Redesigning a minibinder for copper resistance protein C

The target is copper resistance protein C from Pseudomonas.

Target sequence: MLLKKALTTAALLGSLLAASSVFAHAHLKSQVPAADSTVSAPTELRLVFSEGVEATFTKVTINGVPAKKLATEGSDKKTLIVTPDAPLTAGEYKVEWHAVSVDTHKSEGAYSFKVGQ

Starting binder sequence: GKKLIKKPKTSEEALALFLEVKKKKAAVAAAAQQQGQEGAEEEMEELDEMIEELAKMFQENWDEES

Modelled complex:
């Protein structure tokens, strides 16, 4: 008798109606340099996401210029290390990001910081 | 070789193919841990190359869809 397969299908459908949190998308939680801060010229940016991200499917631009390198740090892949294409000089910088979570959900956002003396 | 036989037409198709490659990488890693490393490093490198190609196609499709 193969009755248990039908019960499994019905239970799955019931679960969809009781869906819980929708935090599957990676949201940017913090940045180094922090958003709206003024800092000395950094050699890298650190973007901390709510979920792990796939560096190879993620894009980051700094004032419209694609980052030289992207890599995740840590086993949870929540920290994205961003290497700028060229050393950052004094000025204002807009960081735009398009990320894919390890659960393959797309998200995007932007923030700004300043480099000063 | 045949690194990427099927070309995805959308960013979602590229992500679906990426999930299949991730699954295969996990299986290769598990087998290497069980049986030793022979051939695993080459297969992992080939899978990483497929991921690079999928990522490029994903970005192209995402840009067009946006």
């Amino acid at each position: 008798m193969l009755l248990k397969k039908a019960l499994t299908t019905a239970a799955l459908l019931g679960s969809l109606l009781a869906a819980s949190s929708v935090f599957a998308h990676a949201h940017l939680k913090s940045q180094v340099p922090a958003a709206d801060s003024t800092v000395s010229a950094p050699t890298e940016l650190r973007l901390v996401f709510s979920e792990g991200v796939e560096a190879t499917f993620t894009k980051v631009t700094i004032n419209g210029v694609p980052a030289k390198k992207l890599a995740t740090e840590g086993s949870d892949k929540k920290t994205l290390i961003v290497t700028p294409d060229a050393p950052l000089t004094a000025g204002e910088y807009k960081v735009e990001w398009h990320a894919v979570s390890v659960d393959t959900h797309k998200s995007e956002g932007a923030y700004s910081f300043k480099v000063g003396q | 070789g045949k690194k990427l036989i099927k070309k995805p037409k959308t960013s979602e198709e590229a992500l679906a193919l990426f999930l299949e490659v991730k699954k295969k990488k996990a299986a290769v890693a598990a087998a290497a841990q069980q049986q030793g490393q022979e051939g695993a490093e080459e297969e992992m490198e080939e899978l990483d190359e497929m991921i690079e190609e999928l990522a490029k196609m994903f970005q192209e499709n995402w840009d067009e869809e946006s």

All structures and binding effects described here are computed predictions, not measurements.

Q: With glutamate in place of the binder's Leu15 and isoleucine in place of its Leu19, does predicted binding go up, down or stay flat?

A: Down, sharply. Both leucines sit in the first helix, where Leu19 touches target Thr104 and Leu15 rests against target Phe57, Val100 and Thr104. The mutant has no reliable docked position, plausibly because a charge suits that greasy patch poorly. The starting design remains the current lead.

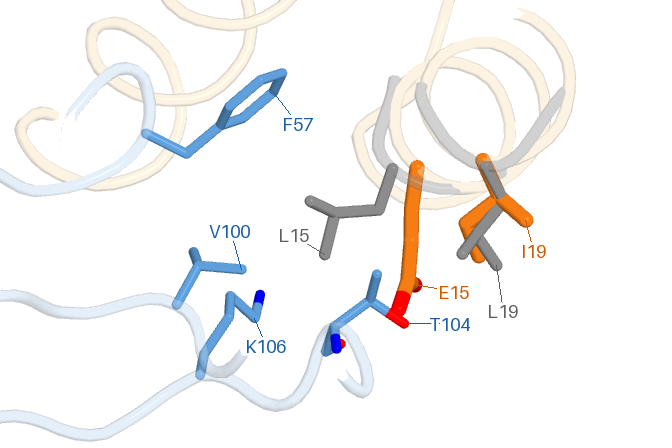
Glu15 and Ile19 overlaid on the earlier pose near target Phe57, Val100, Thr104 and Lys106, with old side chains gray, new ones orange and target residues blue. Only one of the repeated predictions is pictured each time, with dashes for its possible hydrogen bonds; the text follows the consensus of the predictions, so the two can differ.

Q: Might phenylalanine in place of Leu54 and histidine in place of Gln59 be expected to weaken binding?

A: Yes, far poorer binding is expected. In the binder's second helix, Leu54 grazes target Phe57 and Gln59 hydrogen-bonds to that residue's backbone. The mutant cannot be placed with confidence, and either replacement could be responsible.

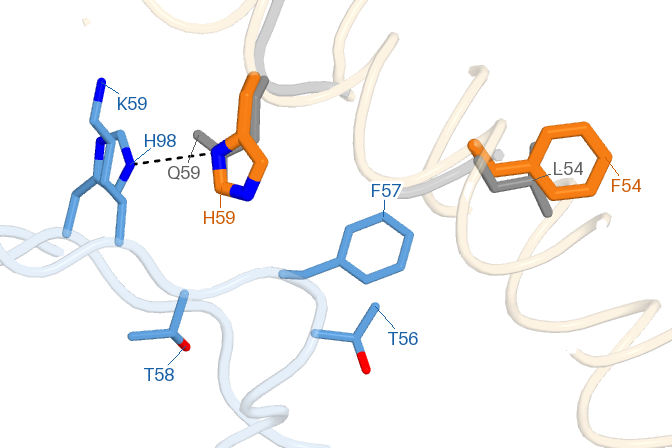
Phe54 and His59 near target Thr56, Phe57, Thr58 and Lys59.

Q: Is binding predicted to be tighter, looser or the same with tryptophan in place of Leu54 and aspartate in place of Trp62?

A: Much looser. Binder Trp62 lies against target His98 and Lys106, and a short carboxylate probably cannot replace its broad ring. Extra bulk at 54 may also contribute to the uncertain docking.

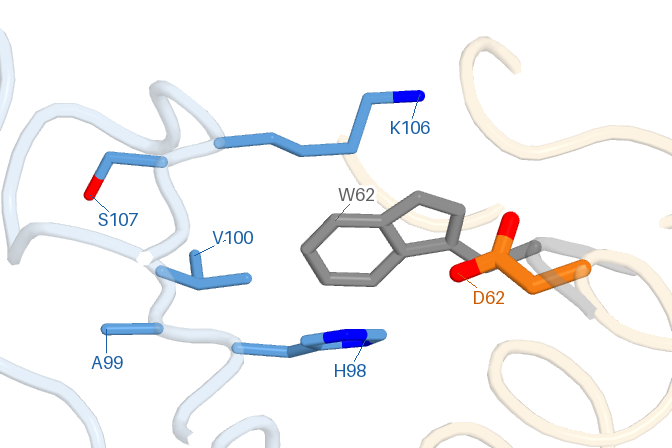
Asp62 overlaid on the earlier pose near target His98, Val100 and Lys106.

Q: Which prediction fits aspartate in place of Glu12 with alanine in place of Leu19: beneficial, detrimental or neutral?

A: Beneficial. Binder Asp12 keeps the salt bridge to target Lys106, and Ala19 still touches target Thr104. Binder Gln59 gains a hydrogen bond to the backbone of target Thr58, while Leu15 leaves target Thr104 and Glu65 loses its salt bridge to target Lys106. The shorter side chains may let the helix settle closer, though neither can be credited alone. This mutant becomes the current lead.

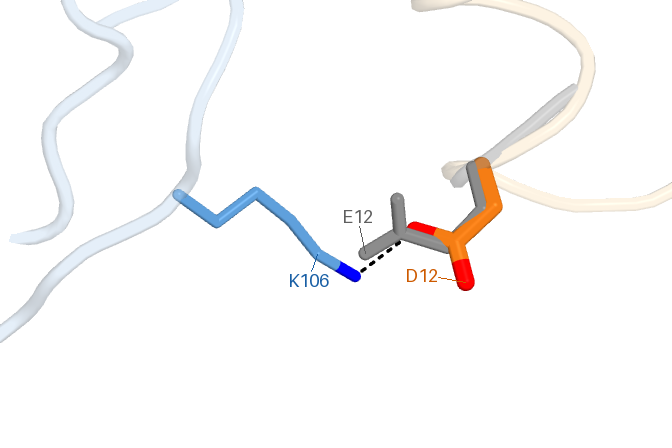
Asp12 beside target Lys106, with the old binder overlaid on the new pose.

Q: Up, down or flat: what happens to modelled binding with phenylalanine in place of Leu54, glutamate in place of Ala55 and threonine in place of Phe58?

A: Far down. Binder Ala55 nestles against target Thr56 and Phe57, and binder Phe58 spans target Phe57, Val100 and Lys106. No convincing complex emerges, perhaps because glutamate crowds a close contact while threonine leaves a hydrophobic gap.

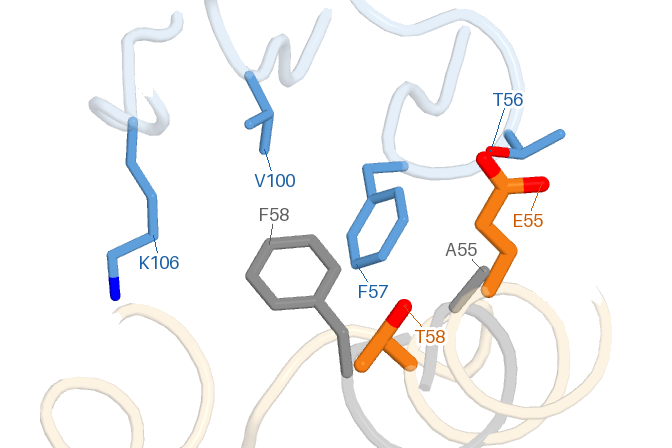
Glu55 and Thr58 overlaid on the earlier pose near target Thr56, Phe57, Val100 and Lys106.

Q: Might methionine in place of Leu54 and tyrosine in place of Phe58 be expected to make a poorer binder?

A: No; predicted binding is similar. Met54 brushes target Phe57 as leucine does, and Tyr58 keeps an aromatic ring against target Phe57 and Val100. Target Lys106 loses touch with binder positions 11, 58 and 62, and Gln59 loses its bond to the target Phe57 backbone, but Trp62 now meets target Lys59. The current lead stays.

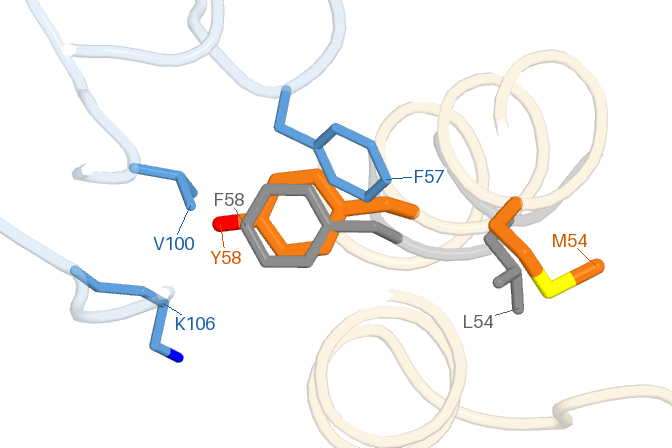
Met54 and Tyr58 near target Phe57, Val100 and Lys106.

Q: What is the predicted verdict on tyrosine in place of both Leu15 and Lys22: tighter, looser or the same?

A: Far looser. Binder Lys22 forms a salt bridge with target Glu54 and a hydrogen bond to the backbone of target Val102, and tyrosine lacks its charge. A ring may also be too large for the space Leu15 fills against target Phe57, Val100 and Lys106. The mutant's placement is uncertain.

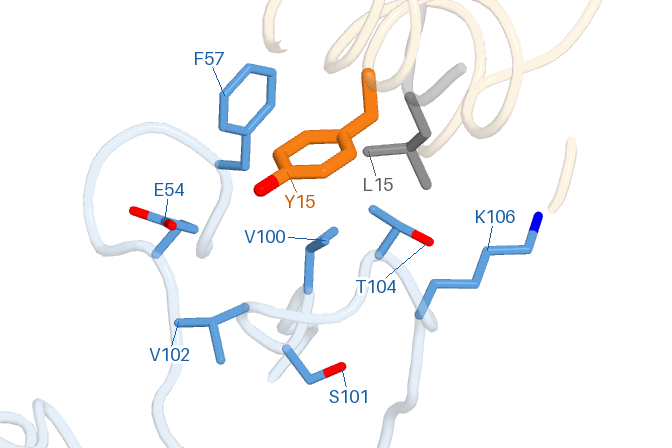
Tyr15 near target Phe57, Val100, Thr104 and Lys106.

Q: Are glutamine in place of Ala19, tryptophan in place of Leu54 and serine in place of Gln59 together predicted to be beneficial, detrimental or neutral?

A: Strongly detrimental. Binder Gln59 hydrogen-bonds to the target backbone from Thr56 to Thr58, which serine may be too short to reach. Glutamine also adds polar bulk beside target Thr104, and again a mutant with a ring at 54 finds no dependable pose.

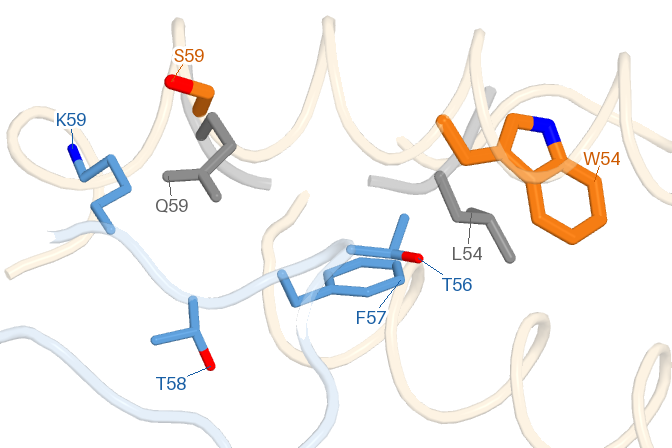
Trp54 and Ser59 near target Thr56, Phe57 and Thr58.

Q: Does computed binding go up, down or stay flat with glutamine in place of Phe58 and tryptophan in place of Glu65?

A: Down, by a wide margin. Gln58 still touches target Phe57 but gives up Val100 and Lys106, while Trp65 makes no lasting contact where glutamate skimmed target Lys106. Other contacts shift much as they do with Tyr58 and Met54, so losing the ring against target Val100 is a likely cause.

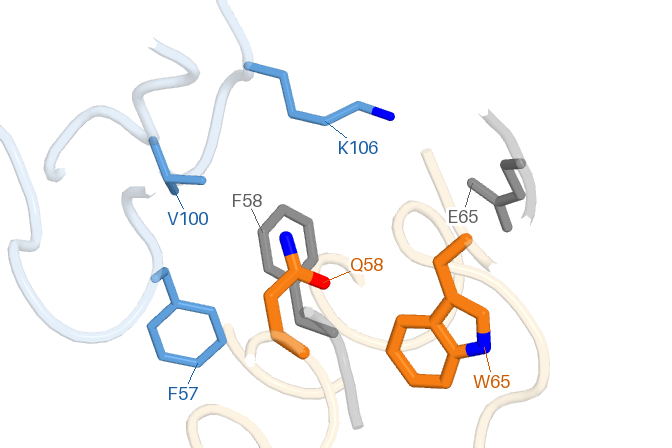
Gln58 and Trp65 with target Phe57, Val100 and Lys106.

Q: Should poorer binding be expected with glutamine in place of Leu15 and valine in place of Ala27?

A: Yes, much poorer binding is predicted. The mutant has no trustworthy pose. Since binder Ala27 has no regular contact with the target, suspicion falls on the polar amide facing target Phe57 and Val100.

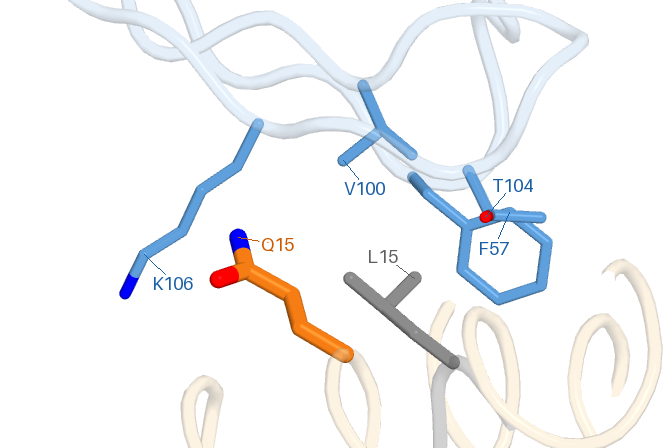
Gln15 near target Phe57, Val100, Thr104 and Lys106.

Q: Tighter, looser or the same: what is predicted for asparagine in place of Phe18 and tryptophan in place of Ala55?

A: Much looser. Binder Phe18 covers target Glu54, Phe57 and Thr104, a surface asparagine probably cannot span. Tryptophan may also overfill the space beside target Thr56 and Phe57. Docking becomes unreliable.

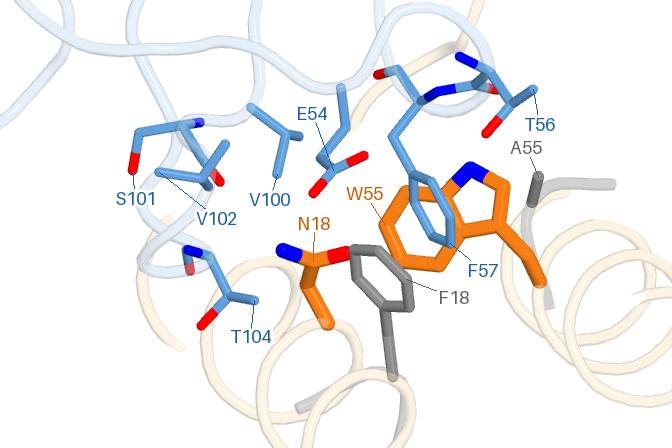
Asn18 and Trp55 overlaid on the earlier pose near target Glu54, Thr56, Phe57 and Thr104.

Q: Which label is predicted for glutamate in place of Ser11 with histidine in place of Phe18: beneficial, detrimental or neutral?

A: Highly detrimental. Binder Ser11 hydrogen-bonds to target Lys106. Glutamate could in principle pair with that lysine, and histidine keeps a ring at 18, yet no credible complex results. The longer acid may not fit, or the smaller, more polar ring may suit target Phe57 poorly.

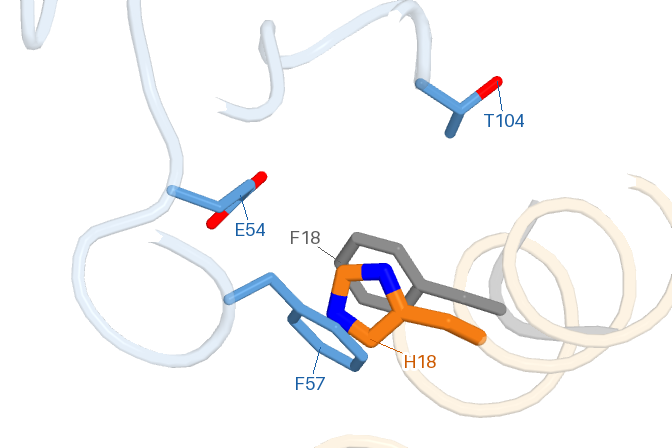
His18 near target Glu54, Phe57 and Thr104.

Q: With lysine in place of Ala27, serine in place of Ala30 and tyrosine in place of Phe58, is predicted binding up, down or flat?

A: Steeply down. Binder positions 27 and 30 stay clear of the target. Tyr58 holds target Phe57 and Val100 but not Lys106, and hydrogen bonds from binder Ser11 to target Lys106 and from Gln59 to the target Phe57 backbone disappear. Those losses are tolerated when Tyr58 comes with Met54, so the contacts do not explain this drop.

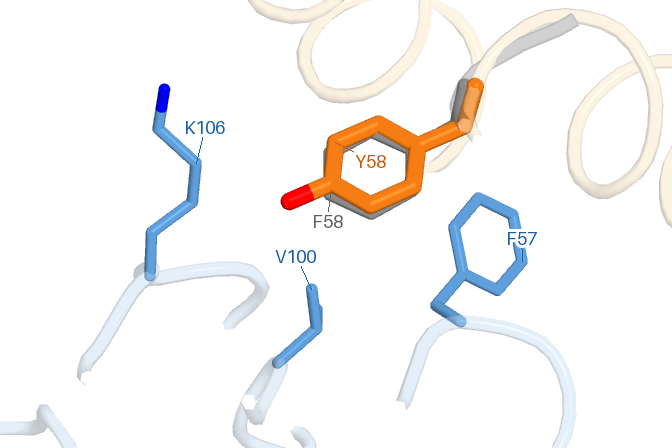
Tyr58 near target Phe57, Val100 and Lys106.

Q: Might glutamate in place of both Ser11 and Trp62, with glutamine in place of Asp63, be expected to bind more poorly?

A: Yes, far weaker binding is expected. The mutant gives up the ring against target His98 and Lys106, along with the charge that pairs binder Asp63 with target Lys59. Its pose is uncertain, suggesting that extra acids near target Lys106 cannot make up for these losses.

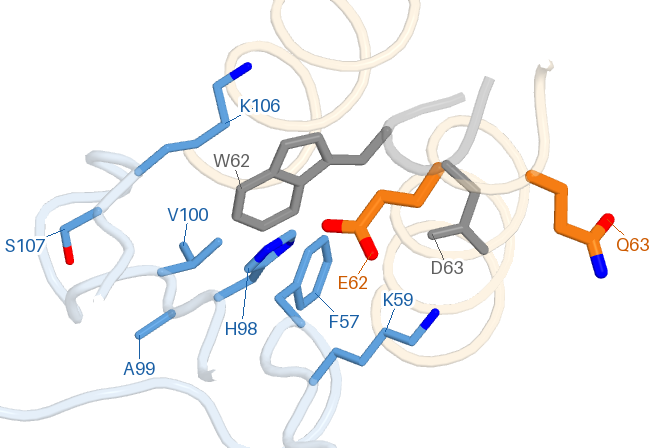
Glu62 and Gln63 overlaid on the earlier pose near target Lys59, His98 and Lys106.

Q: Is modelled binding tighter, looser or the same with histidine in place of Leu4 and leucine in place of both Phe18 and Lys22?

A: Far looser. Binder position 4, in a loop, stays off the target. Leu18 keeps target Phe57 and Thr104 but loses Glu54, and Leu22 only skims target Glu54 and Val102, without lysine's salt bridge or hydrogen bond. Binder Leu15 regains target Thr104, while Gln59 loses its bond to target Thr58. Nonpolar side chains appear insufficient around target Glu54.

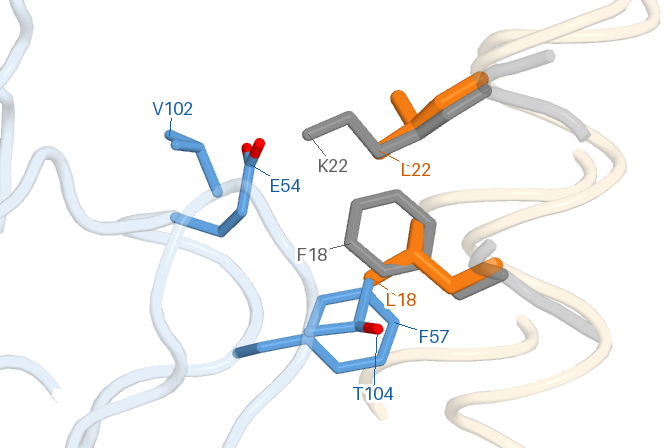
Leu18 and Leu22 near target Glu54, Phe57, Val102 and Thr104.

Q: Beneficial, detrimental or neutral: what is expected of serine in place of Ala26 and leucine in place of Ile51?

A: Severely detrimental. Binder Ala26 makes no persistent target contact and Ile51 only grazes target Phe57, yet the mutant cannot be docked convincingly. The contacts leave this unexplained.

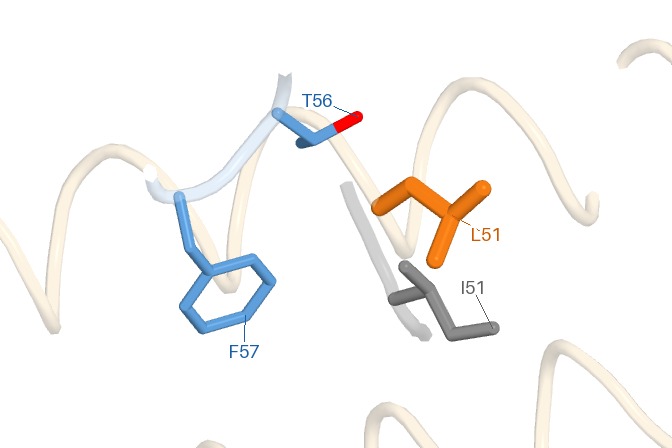
Leu51 near target Thr56 and Phe57.

Q: Does predicted binding go up, down or stay flat with leucine in place of Asp12, phenylalanine in place of Leu15 and leucine in place of Lys22?

A: Far down. The leucines remove the charges that pair with target Lys106 and Glu54, and phenylalanine may crowd target Phe57 and Val100. Any of these could account for the lack of a reliable pose.

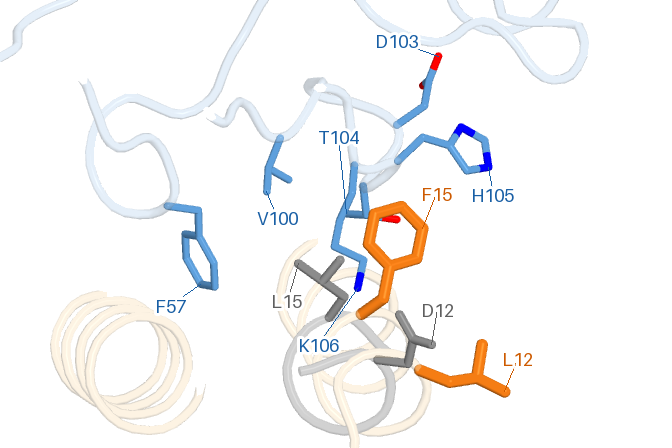
Leu12 and Phe15 overlaid on the earlier pose near target Phe57, Val100, Thr104 and Lys106.

Q: Might arginine in place of Lys23, histidine in place of Gln59 and leucine in place of Asn61 be expected to weaken binding?

A: No; better binding is predicted. His59 keeps the hydrogen bond to the backbone of target Thr56 and trades those to Phe57 and Thr58 for packing against them. Binder Leu15 also regains target Thr104. Arg23 and Leu61 make no regular target contact, so histidine is a plausible but unproven source of the gain. Its acceptance here suggests that Phe54 was the trouble in their earlier pairing. This mutant becomes the current lead.

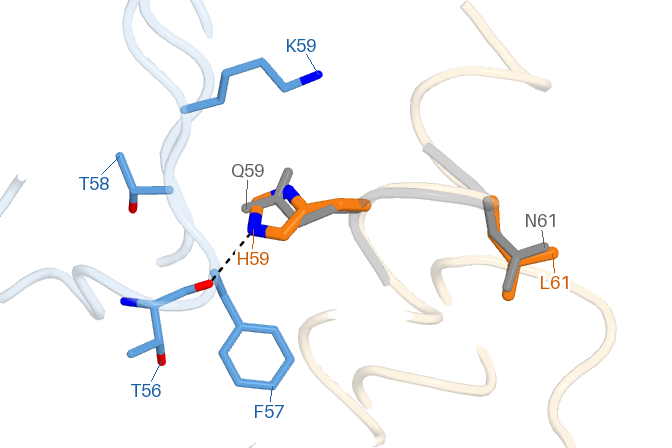
His59 and Leu61 with target Thr56, Phe57, Thr58 and Lys59.

Q: What is the predicted verdict on lysine in place of Phe18 and arginine in place of Trp62: tighter, looser or the same?

A: Much looser. The mutant loses the rings against target Phe57 and His98 and has no convincing pose. Lys18 might attract target Glu54, but flexible charged chains probably replace flat packing surfaces poorly, and Arg62 may repel target Lys106.

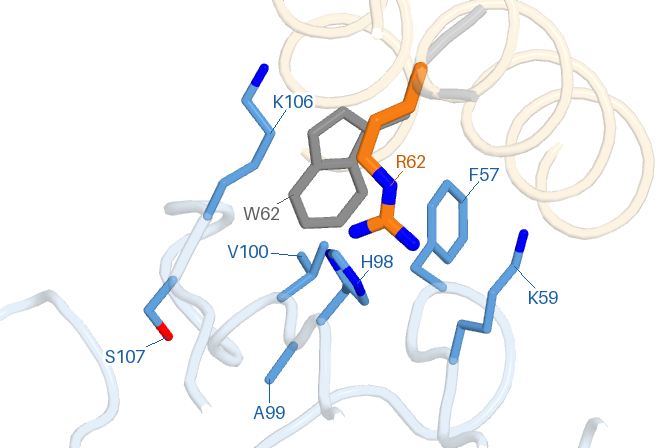
Arg62 overlaid on the earlier pose near target Lys59, His98 and Lys106.

The best design overall is the current lead, which carries Asp12, Ala19, Arg23, His59 and Leu61. Its modelled interface is confident, and it is predicted to bind far better than the starting design.

Final binder sequence: GKKLIKKPKTSDEALALFAEVKRKKAAVAAAAQQQGQEGAEEEMEELDEMIEELAKMFHELWDEES

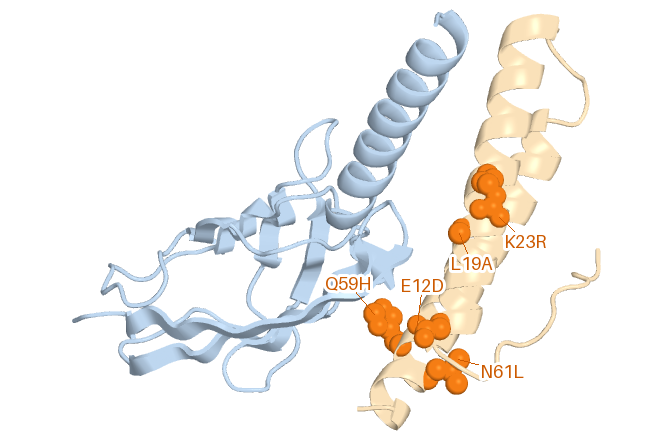
The final complex, with the target pale blue, the binder pale orange and side chains that differ from the start as orange spheres.

Because replacements come in groups, the preferences at individual positions are inferences. The predictions favor a hydrophobic core over target Phe57 and Val100, made of leucine at binder position 15, phenylalanine at 18 and 58, and a small alanine at 55. Beside it they favor Trp62 against target His98 and Lys106, and histidine at 59, which can both pack and hydrogen-bond along target Thr56 to Thr58.

Around that core, they favor matched polar partners: binder Ser11 and Asp12 for target Lys106, Lys22 for target Glu54 and the Val102 backbone, and Asp63 for target Lys59. They weigh against polar or charged replacements at 15, 18 and 62, losing the ring at 58, adding rings at 15, 54 or 55, and removing the charge at 22.